The target is region 4 of sigma-70 from Sphingopyxis.

Target sequence: MRRRDLSKVSDEDAERRMRIALSKMSARQGDILFAIRFDKTPFDELAARHGITVEEVTEDFARALGIWSRCLHARLPWLVWPWL

Starting minibinder: NSLSKRKRRIIRLLRNVLPELQQLLQDLLEDQEEDEEDAANGGGSSSWVISFTIDIIEIVIETIENMEAQA

Co-folded model of the target and the binder:
């Protein structure tokens, strides 16, 4: 065990953190993240959907993942506090 | 050349986030193992976050490989 009293990540907690992460990213970034993960949408289709290049889609994907990862890893309440 | 700079920036972003995702997965799996006796609901345990993270890691690795292959 890495830490004593490490908070568990329940489905409800994970869902709340996901909503916070989505609020921190652009609508385009959020669409790209979810379309890739849940619909397995090809990157070129997303490029056409949003009127951007495949490189821009990939950049948005990478940045969205950074935001999501930090929200799920946050130890401090202020990073996941939705009322802020 | 400018495209090459943009590709390198994107690869760097992916390579930076990959270890964060891998650490997240490790923490999630560690947390799941400690709660082996979660009797509340098998469907309610945190499996969707683990599945989400695994699939994302695979996609990131494939994306990096694809971009590097085009270089």
């Amino acid at each position: 065990m890495r830490r004593r009293d490490l908070s568990k990540v329940s489905d409800e907690d994970a869902e709340r953190r996901m909503r916070i992460a989505l609020s921190k990213m652009s609508a385009r970034q959020g669409d790209i993240l979810f379309a890739i993960r849940f619909d397995k949408t090809p990157f070129d289709e997303l490029a056409a959907r949003h009127g951007i290049t495949v490189e821009e889609v990939t950049e948005d994907f990478a940045r969205a993942l950074g935001i999501w990862s930090r929200c799920l890893h946050a130890r401090l309440p202020w990073l996941v506090w939705p009322w802020l | 050349n400018s495209l090459s700079k943009r590709k390198r920036r994107i690869i760097r972003l992916l390579r930076n986030v990959l270890p964060e995702l891998q650490q997240l997965l490790q923490d999630l799996l560690e947390d799941q193992e400690e709660d082996e006796e979660d009797a509340a609901n098998g469907g309610g345990s945190s499996s969707w976050v683990i599945s989400f993270t695994i699939d994302i890691i695979e996609i990131v690795i494939e994306t990096i490989e694809n971009m590097e292959a085009q270089a």

All structures and outcomes here are computed predictions, untested by experiment.

## Variant 1

The predicted effect of Leu28Met + Asp55Phe is weaker binding. Asp55, on the binder's second helix, forms a salt bridge with the target's Arg37. Phenylalanine packs against Ile36, Arg37 and Lys40 but cannot pair with a charge. Neither residue at binder position 28 makes steady contact, so the lost bridge is the likelier cause. Both replacements are dropped.

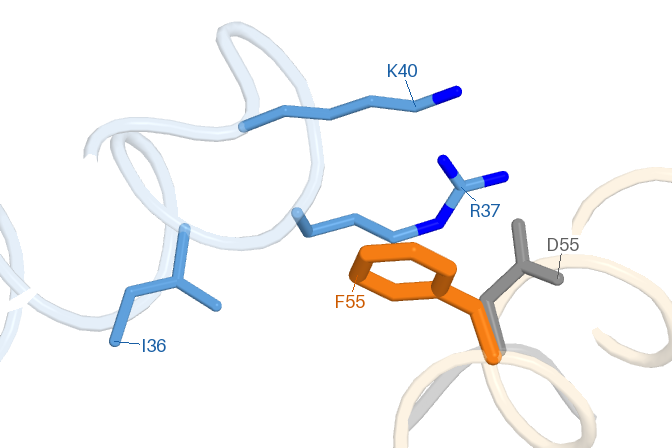
Asp55Phe beside the target's Ile36, Arg37 and Lys40, with the old side chain gray, the new one orange and target residues blue. In every panel, a dashed line is a polar contact in that particular model; the discussion ignores those that don't recur across predictions.

## Variant 2

Checked in silico, Ser2Pro + Ser45Ala looks like a wash and is not kept. Neither serine holds the target steadily. Pro2 stays clear too, and Ala45, in the loop between the binder's helices, only grazes the target's Asp11. Binder Leu3 loses its packing on the target's Glu55 at no evident cost.

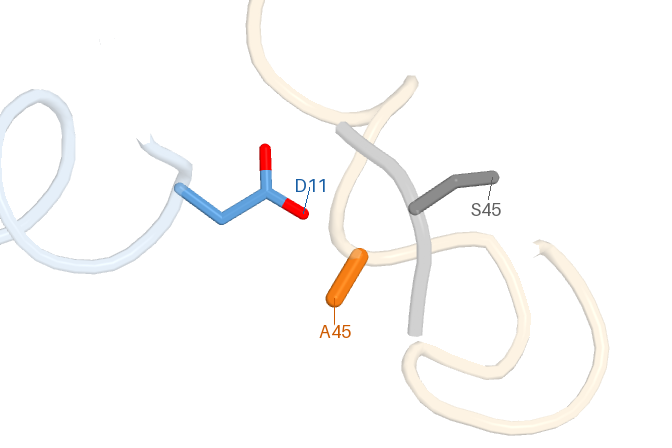
Ser45Ala near the target's Asp11, with the old binder laid onto the new pose.

## Variant 3

Relative to the starting design, Leu3Met + Glu30Lys + Ser46Asp + Ile59Met is predicted to disfavor the complex. Binder Ser46 loses its hydrogen bond to the backbone of the target's Val9, and the aspartate sits near Asp11, a like charge. Met3 loosens against the target's Glu55, Lys30 finds no partner, and Met59 keeps Ile36 and Phe61 while adding Lys40. The loop change is a plausible culprit, though not isolated, and the set is discarded.

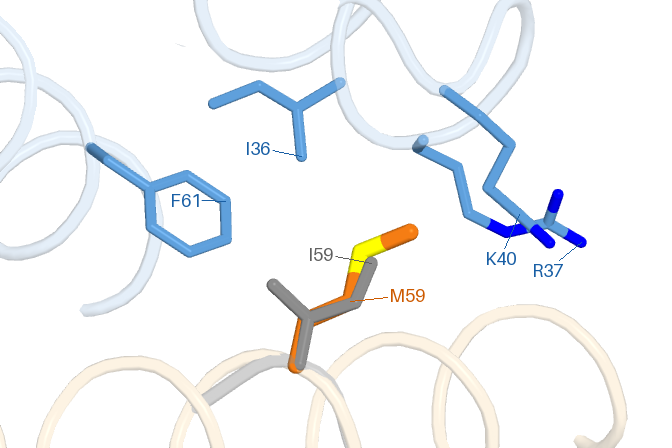
Ile59Met with the target's Ile36, Arg37, Lys40 and Phe61.

## Variant 4

Given Gln23Glu + Asp35Tyr + Ser51Leu + Phe52Glu, the binder is expected to bind far worse, and none is retained. The complex is too uncertain to read new contacts. Beforehand, binder Phe52 nestles among the target's Met18, Arg37, Phe38 and Trp68, a largely greasy site where a carboxylate would probably be costly. Gln23 rests on the target's His73, Asp35 on Lys8, and Ser51 brushes Arg37, so those replacements may contribute.

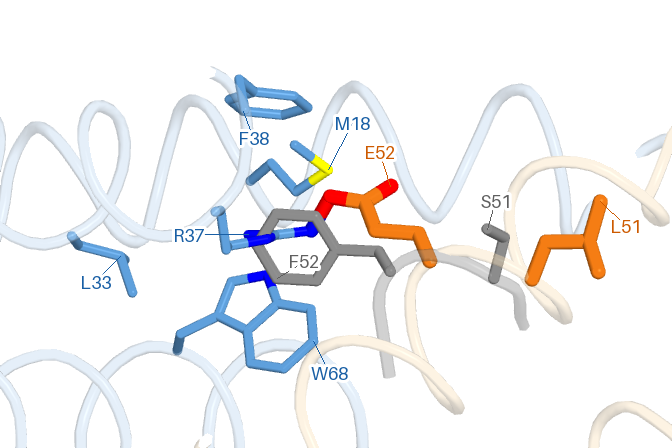
Phe52Glu and Ser51Leu with the target's Met18, Leu33, Arg37, Phe38 and Trp68.

## Variant 5

Arg6Asp + Trp48Phe seems binding-neutral in the prediction and is left behind. Binder Arg6 gives up salt bridges to the target's Glu56 and Glu59, and Asp6 finds nothing instead. Trp48 hydrogen-bonds to the target's Asp11 and packs on Ala14 and Met18, whereas Phe48 settles against Met18 and Phe38. The binder's loop picks up Asp11 and Glu15, which may offset the losses.

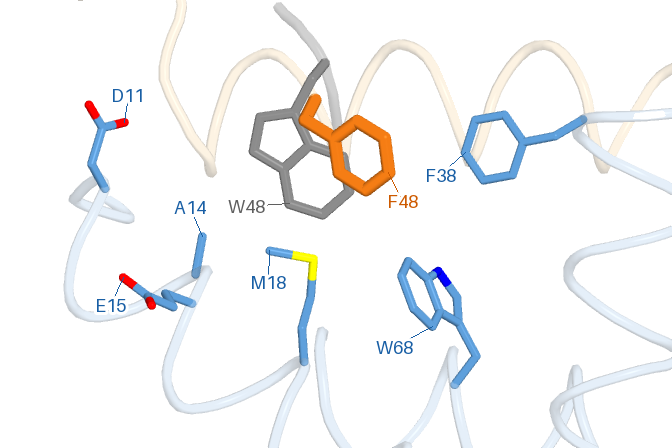
Trp48Phe with the target's Asp11, Ala14, Glu15, Met18, Phe38 and Trp68.

## Variant 6

For Leu13Phe + Glu30Met, the computed change in binding is a large decrease, with no reliable placement of the binder. Leu13, on its first helix, lies against the target's Arg63, while Glu30 has no steady partner. I suspect the rigid ring crowds a spot that suits leucine, though the methionine cannot be cleared. The starting design stands.

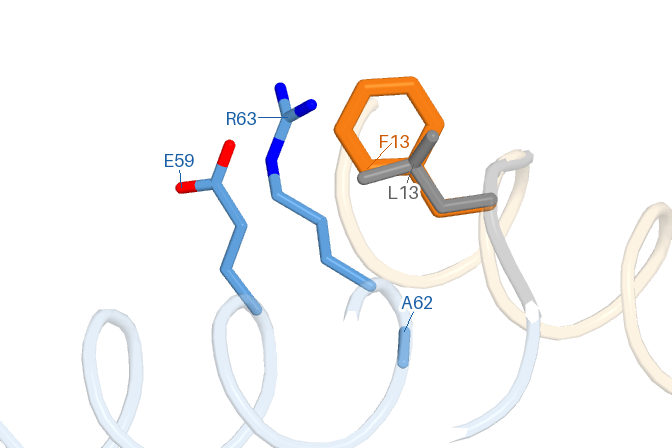
Leu13Phe beside the target's Glu59, Ala62 and Arg63.

## Variant 7

In silico, Glu30Arg + Ile56Lys looks like a downgrade and is set aside. Binder Ile56 packs on the target's Arg37 and Leu65. Lysine keeps Leu65 and reaches Leu33 and Phe61, bringing a charge into hydrophobic surroundings. The bridge from binder Asp55 to Arg37 disappears, as does the packing of binder Phe52 on Phe38. Arg30 makes no steady contact, so the lysine probably does the damage.

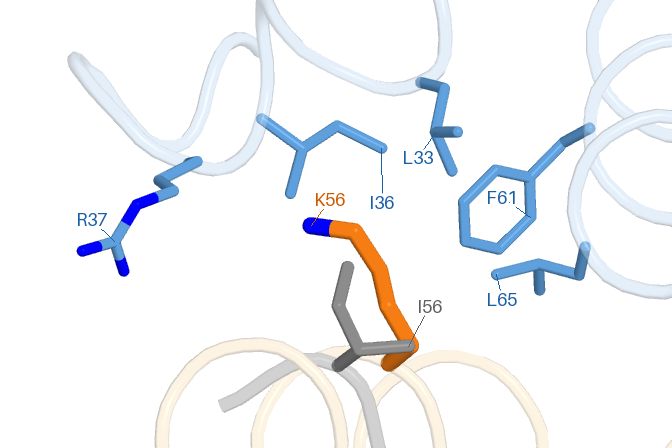
Ile56Lys among the target's Leu33, Ile36, Arg37, Phe61 and Leu65.

## Variant 8

Against the starting design, Asp27Arg + Glu30Arg is predicted to favor the complex, and it becomes the best design so far. The contacts do not explain why: binder position 27 only skims the target's His73 before and after, and position 30 stays unengaged. Arginine suits a helix better than aspartate, so the benefit could lie within the binder.

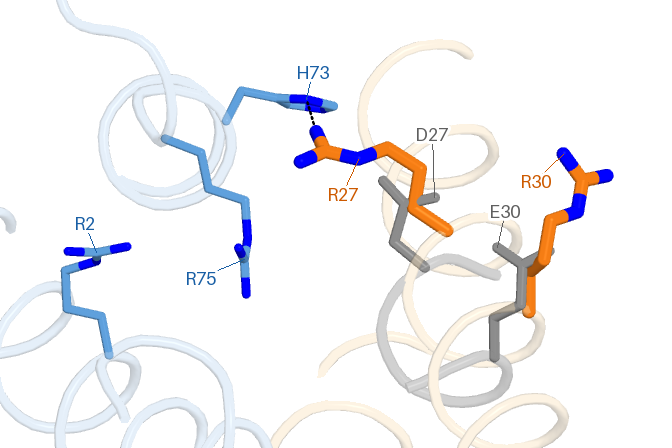
Asp27Arg and Glu30Arg with the target's Arg2, His73 and Arg75.

## Variant 9

With Ile59Pro + Met67Leu, the binder is expected to hold the target less well, so neither stays. Binder Ile59 packs on the target's Ile36 and Phe61, but proline keeps only Ile36. It also lacks the amide hydrogen a helix needs and may distort the second helix. Binder position 67 just brushes the target's Thr58 either way, while Arg6 trades its bridge to Glu56 for packing on Glu55.

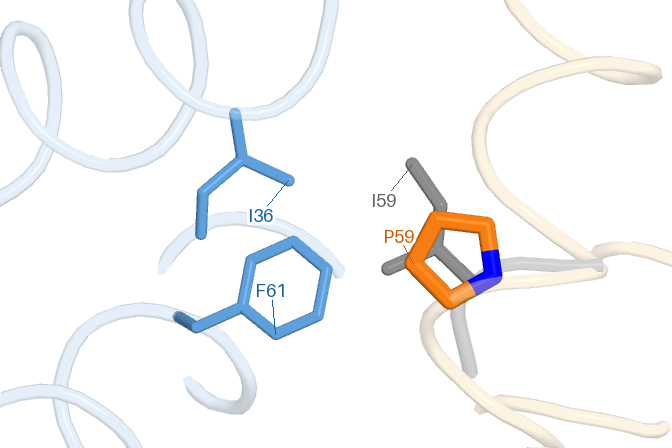
Ile59Pro against the target's Ile36 and Phe61.

## Variant 10

Arg6Tyr + Gln23Asp + Leu28Phe + Ser51Asp seems to help predicted binding, and all four carry forward. Binder Tyr6 swaps arginine's salt bridges for packing along the target's Glu55, Glu56 and Glu59, with a hydrogen bond to Glu59. Neighboring Lys7 gains a bridge to Glu55.

Further along the helix, Asp23 hydrogen-bonds to the target's His73, and Phe28 reaches Leu72, which leucine did not. Binder position 51 still only grazes Arg37. The gain plausibly comes from a closer fit toward both ends of the first helix's contact face, but no single replacement can claim it.

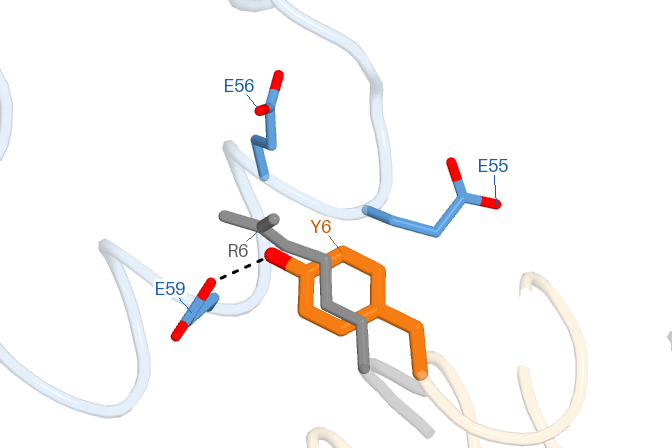
Arg6Tyr over the target's Glu55, Glu56 and Glu59.

## Variant 11

The modelled result of Tyr6Phe + Leu13Gln + Phe28Leu + Phe52Met is a steep fall in binding, without a trustworthy pose. Binder position 6 loses the hydroxyl suited to the target's Glu59, position 13 turns polar against Ala62 and Arg63, and the rings facing Leu72 and the Met18 and Trp68 site both go. Blame cannot be divided, and the set is dropped.

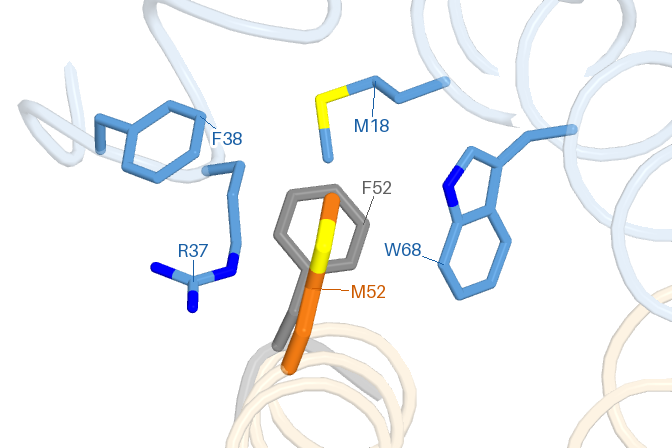
Phe52Met with the target's Met18, Arg37, Phe38 and Trp68.

## Variant 12

Checked computationally, Ala39Gln + Phe52Lys looks like a severe downgrade and is not adopted. No dependable complex emerges. Binder Ala39 has no steady contact to lose, which points toward position 52. Lysine there would replace a flat hydrophobic ring with a charge, close to the target's positive Arg37.

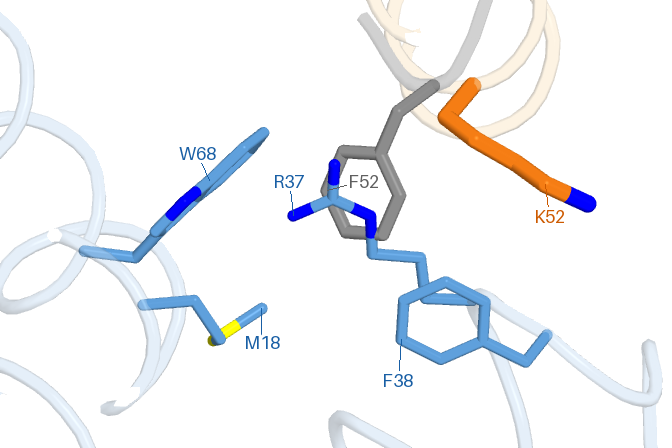
Phe52Lys with the target's Met18, Arg37, Phe38 and Trp68.

## Variant 13

Relative to the best design so far, Leu14Ile + Glu20Gln + Asp51Asn + Val60Phe is predicted to strongly disfavor the complex, leaving the pose unresolved. Binder Leu14 sits on the target's Ala62 and Val60 on Phe61, where altered branching or extra bulk could hold the helices apart. Glu20, which hydrogen-bonds to the target's Ser69, loses its charge, as does Asp51 near Arg37. Any could matter, and none is kept.

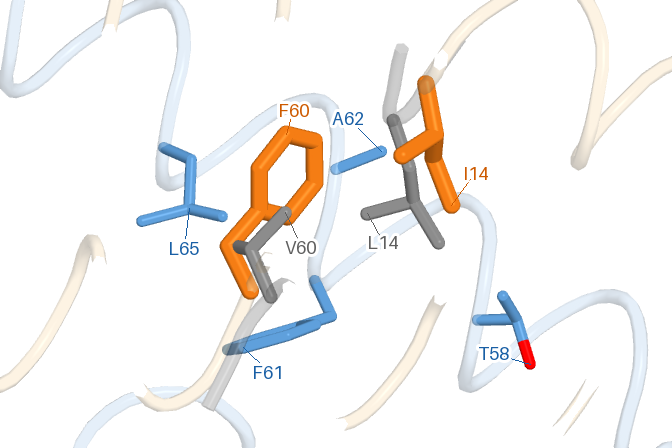
Val60Phe and Leu14Ile with the target's Thr58, Phe61, Ala62 and Leu65.

## Variant 14

If the binder is given Trp48Phe + Ile56Met, its predicted binding stays about the same, and the pair is not taken up. Phe48 again leaves the target's Asp11 and Ala14 to lie on Met18 and Phe38. Met56 reproduces isoleucine's packing on Arg37, Phe61 and Leu65, while binder Asp23 trades its hydrogen bond to His73 for simple contact. Both replaced positions appear to tolerate a similar hydrophobic residue.

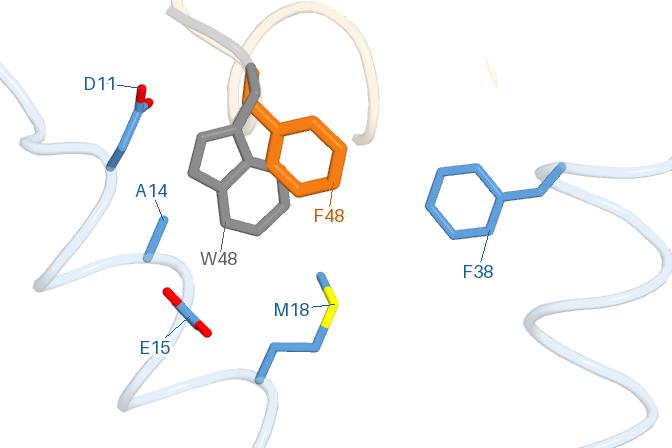
Trp48Phe with the target's Asp11, Ala14, Glu15, Met18 and Phe38.

## Variant 15

Ile10Glu + Leu24Tyr seems to hurt computed binding badly and is abandoned, with no credible pose to inspect. Binder Ile10 packs on the target's Glu55, Thr58 and Glu59, so glutamate would put an acid between acids. Leu24 fits against the target's Ser69, Leu72 and His73, where tyrosine may be too large. Either could suffice.

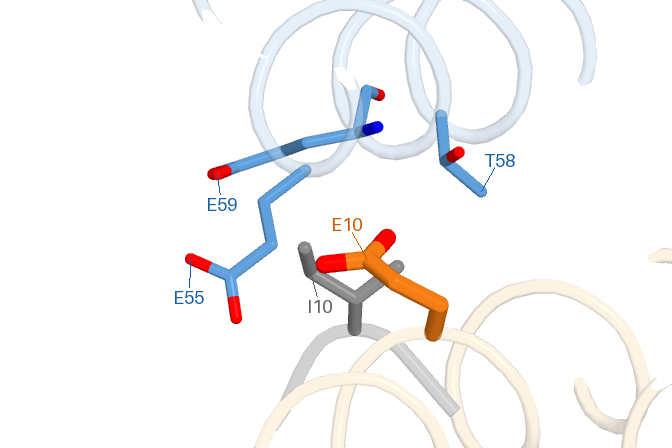
Ile10Glu among the target's Glu55, Thr58 and Glu59.

## Variant 16

For Ile10Asp + Phe52Lys, predicted binding drops sharply, the pose is again uncertain, and both are discarded. Aspartate likely meets the same repulsion from the target's Glu55 and Glu59, while lysine removes the binder's ring from Met18, Phe38 and Trp68. Since Phe52Lys already appears in a large loss, this says little about Asp10 alone.

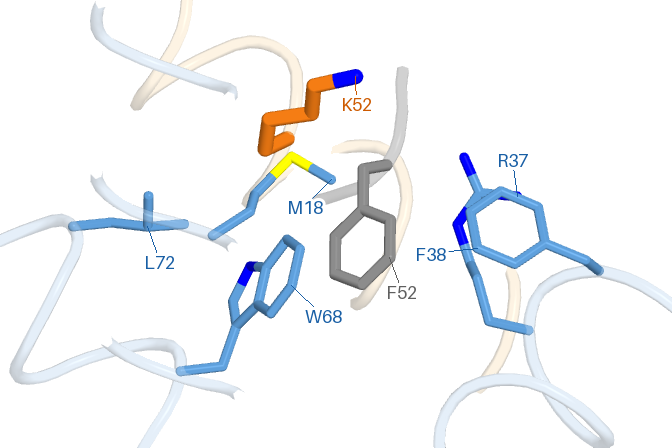
Phe52Lys with the target's Met18, Arg37, Phe38, Trp68 and Leu72.

## Variant 17

In silico, Ile56Met + Ile59Lys looks like an upgrade, and both are kept. Binder Met56 preserves the packing on the target's Arg37, Phe61 and Leu65. Lys59 retains Ile36 and Phe61 and adds Phe43, presumably using its long hydrocarbon stem while its charge stays solvated. Binder Val49 also gains the target's Trp68, and Phe52 gains Leu33. Met56 was part of a neutral pair earlier, which hints at the lysine or the combination without settling it.

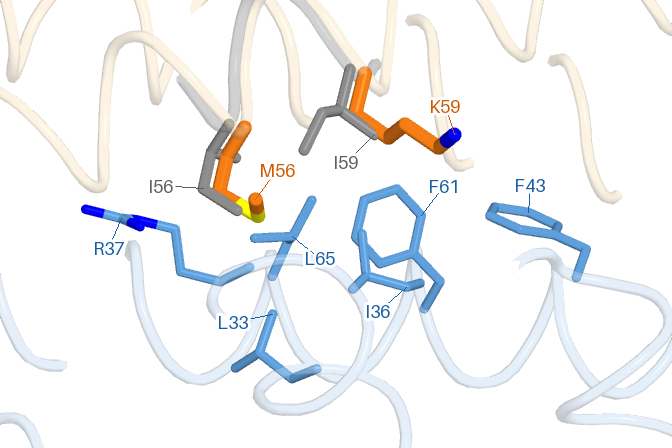
Ile56Met and Ile59Lys with the target's Leu33, Ile36, Arg37, Phe43, Phe61 and Leu65.

## What this target wants

The best design overall combines variants 8, 10 and 17. It is predicted to bind far better than the start, through a confidently modelled interface.

Final sequence: NSLSKYKRRIIRLLRNVLPELQDLLQRFLRDQEEDEEDAANGGGSSSWVIDFTIDMIEKVIETIENMEAQA

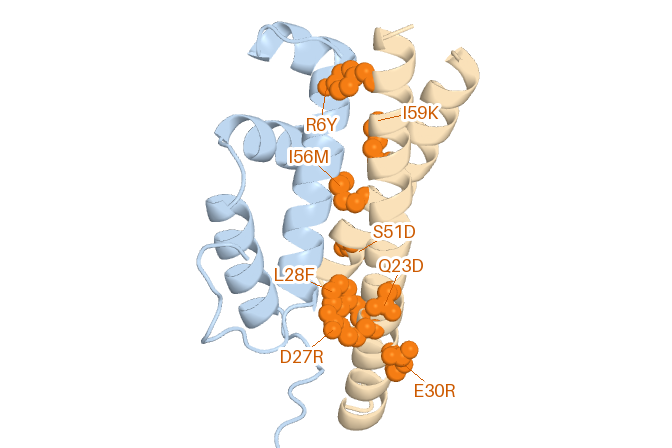
The final complex, with the target pale blue, the binder pale orange and side chains that differ from the start as orange spheres.

The predictions favor two helices presenting mostly hydrophobic faces. On the binder's first helix, Ile10, Leu13, Leu14, Val17, Leu21 and Leu24 follow the target from Glu55 to His73, and Phe28 extends the packing to Leu72 and Val9. Polar contacts accompany them: Tyr6 to the target's Glu59, Lys7 to Glu55 and Glu20 to Ser69.

On the second helix, they favor phenylalanine at 52, against the target's Met18, Leu33, Arg37 and Trp68. Every variant replacing it fares far worse, although always alongside other changes. Position 48 accepts either tryptophan or phenylalanine, 55 appears to want an acid for the target's Arg37, and 56 suits isoleucine or methionine. At 59, lysine can pack on the target's Ile36, Phe43 and Phe61, though length alone is no guarantee, as methionine appears in a weaker variant.

With the caution that the replacements all came in groups, the predictions argue against charge at binder positions 52 and 56, acids at 10, proline at 59, and larger rings at 13, 24 and 60.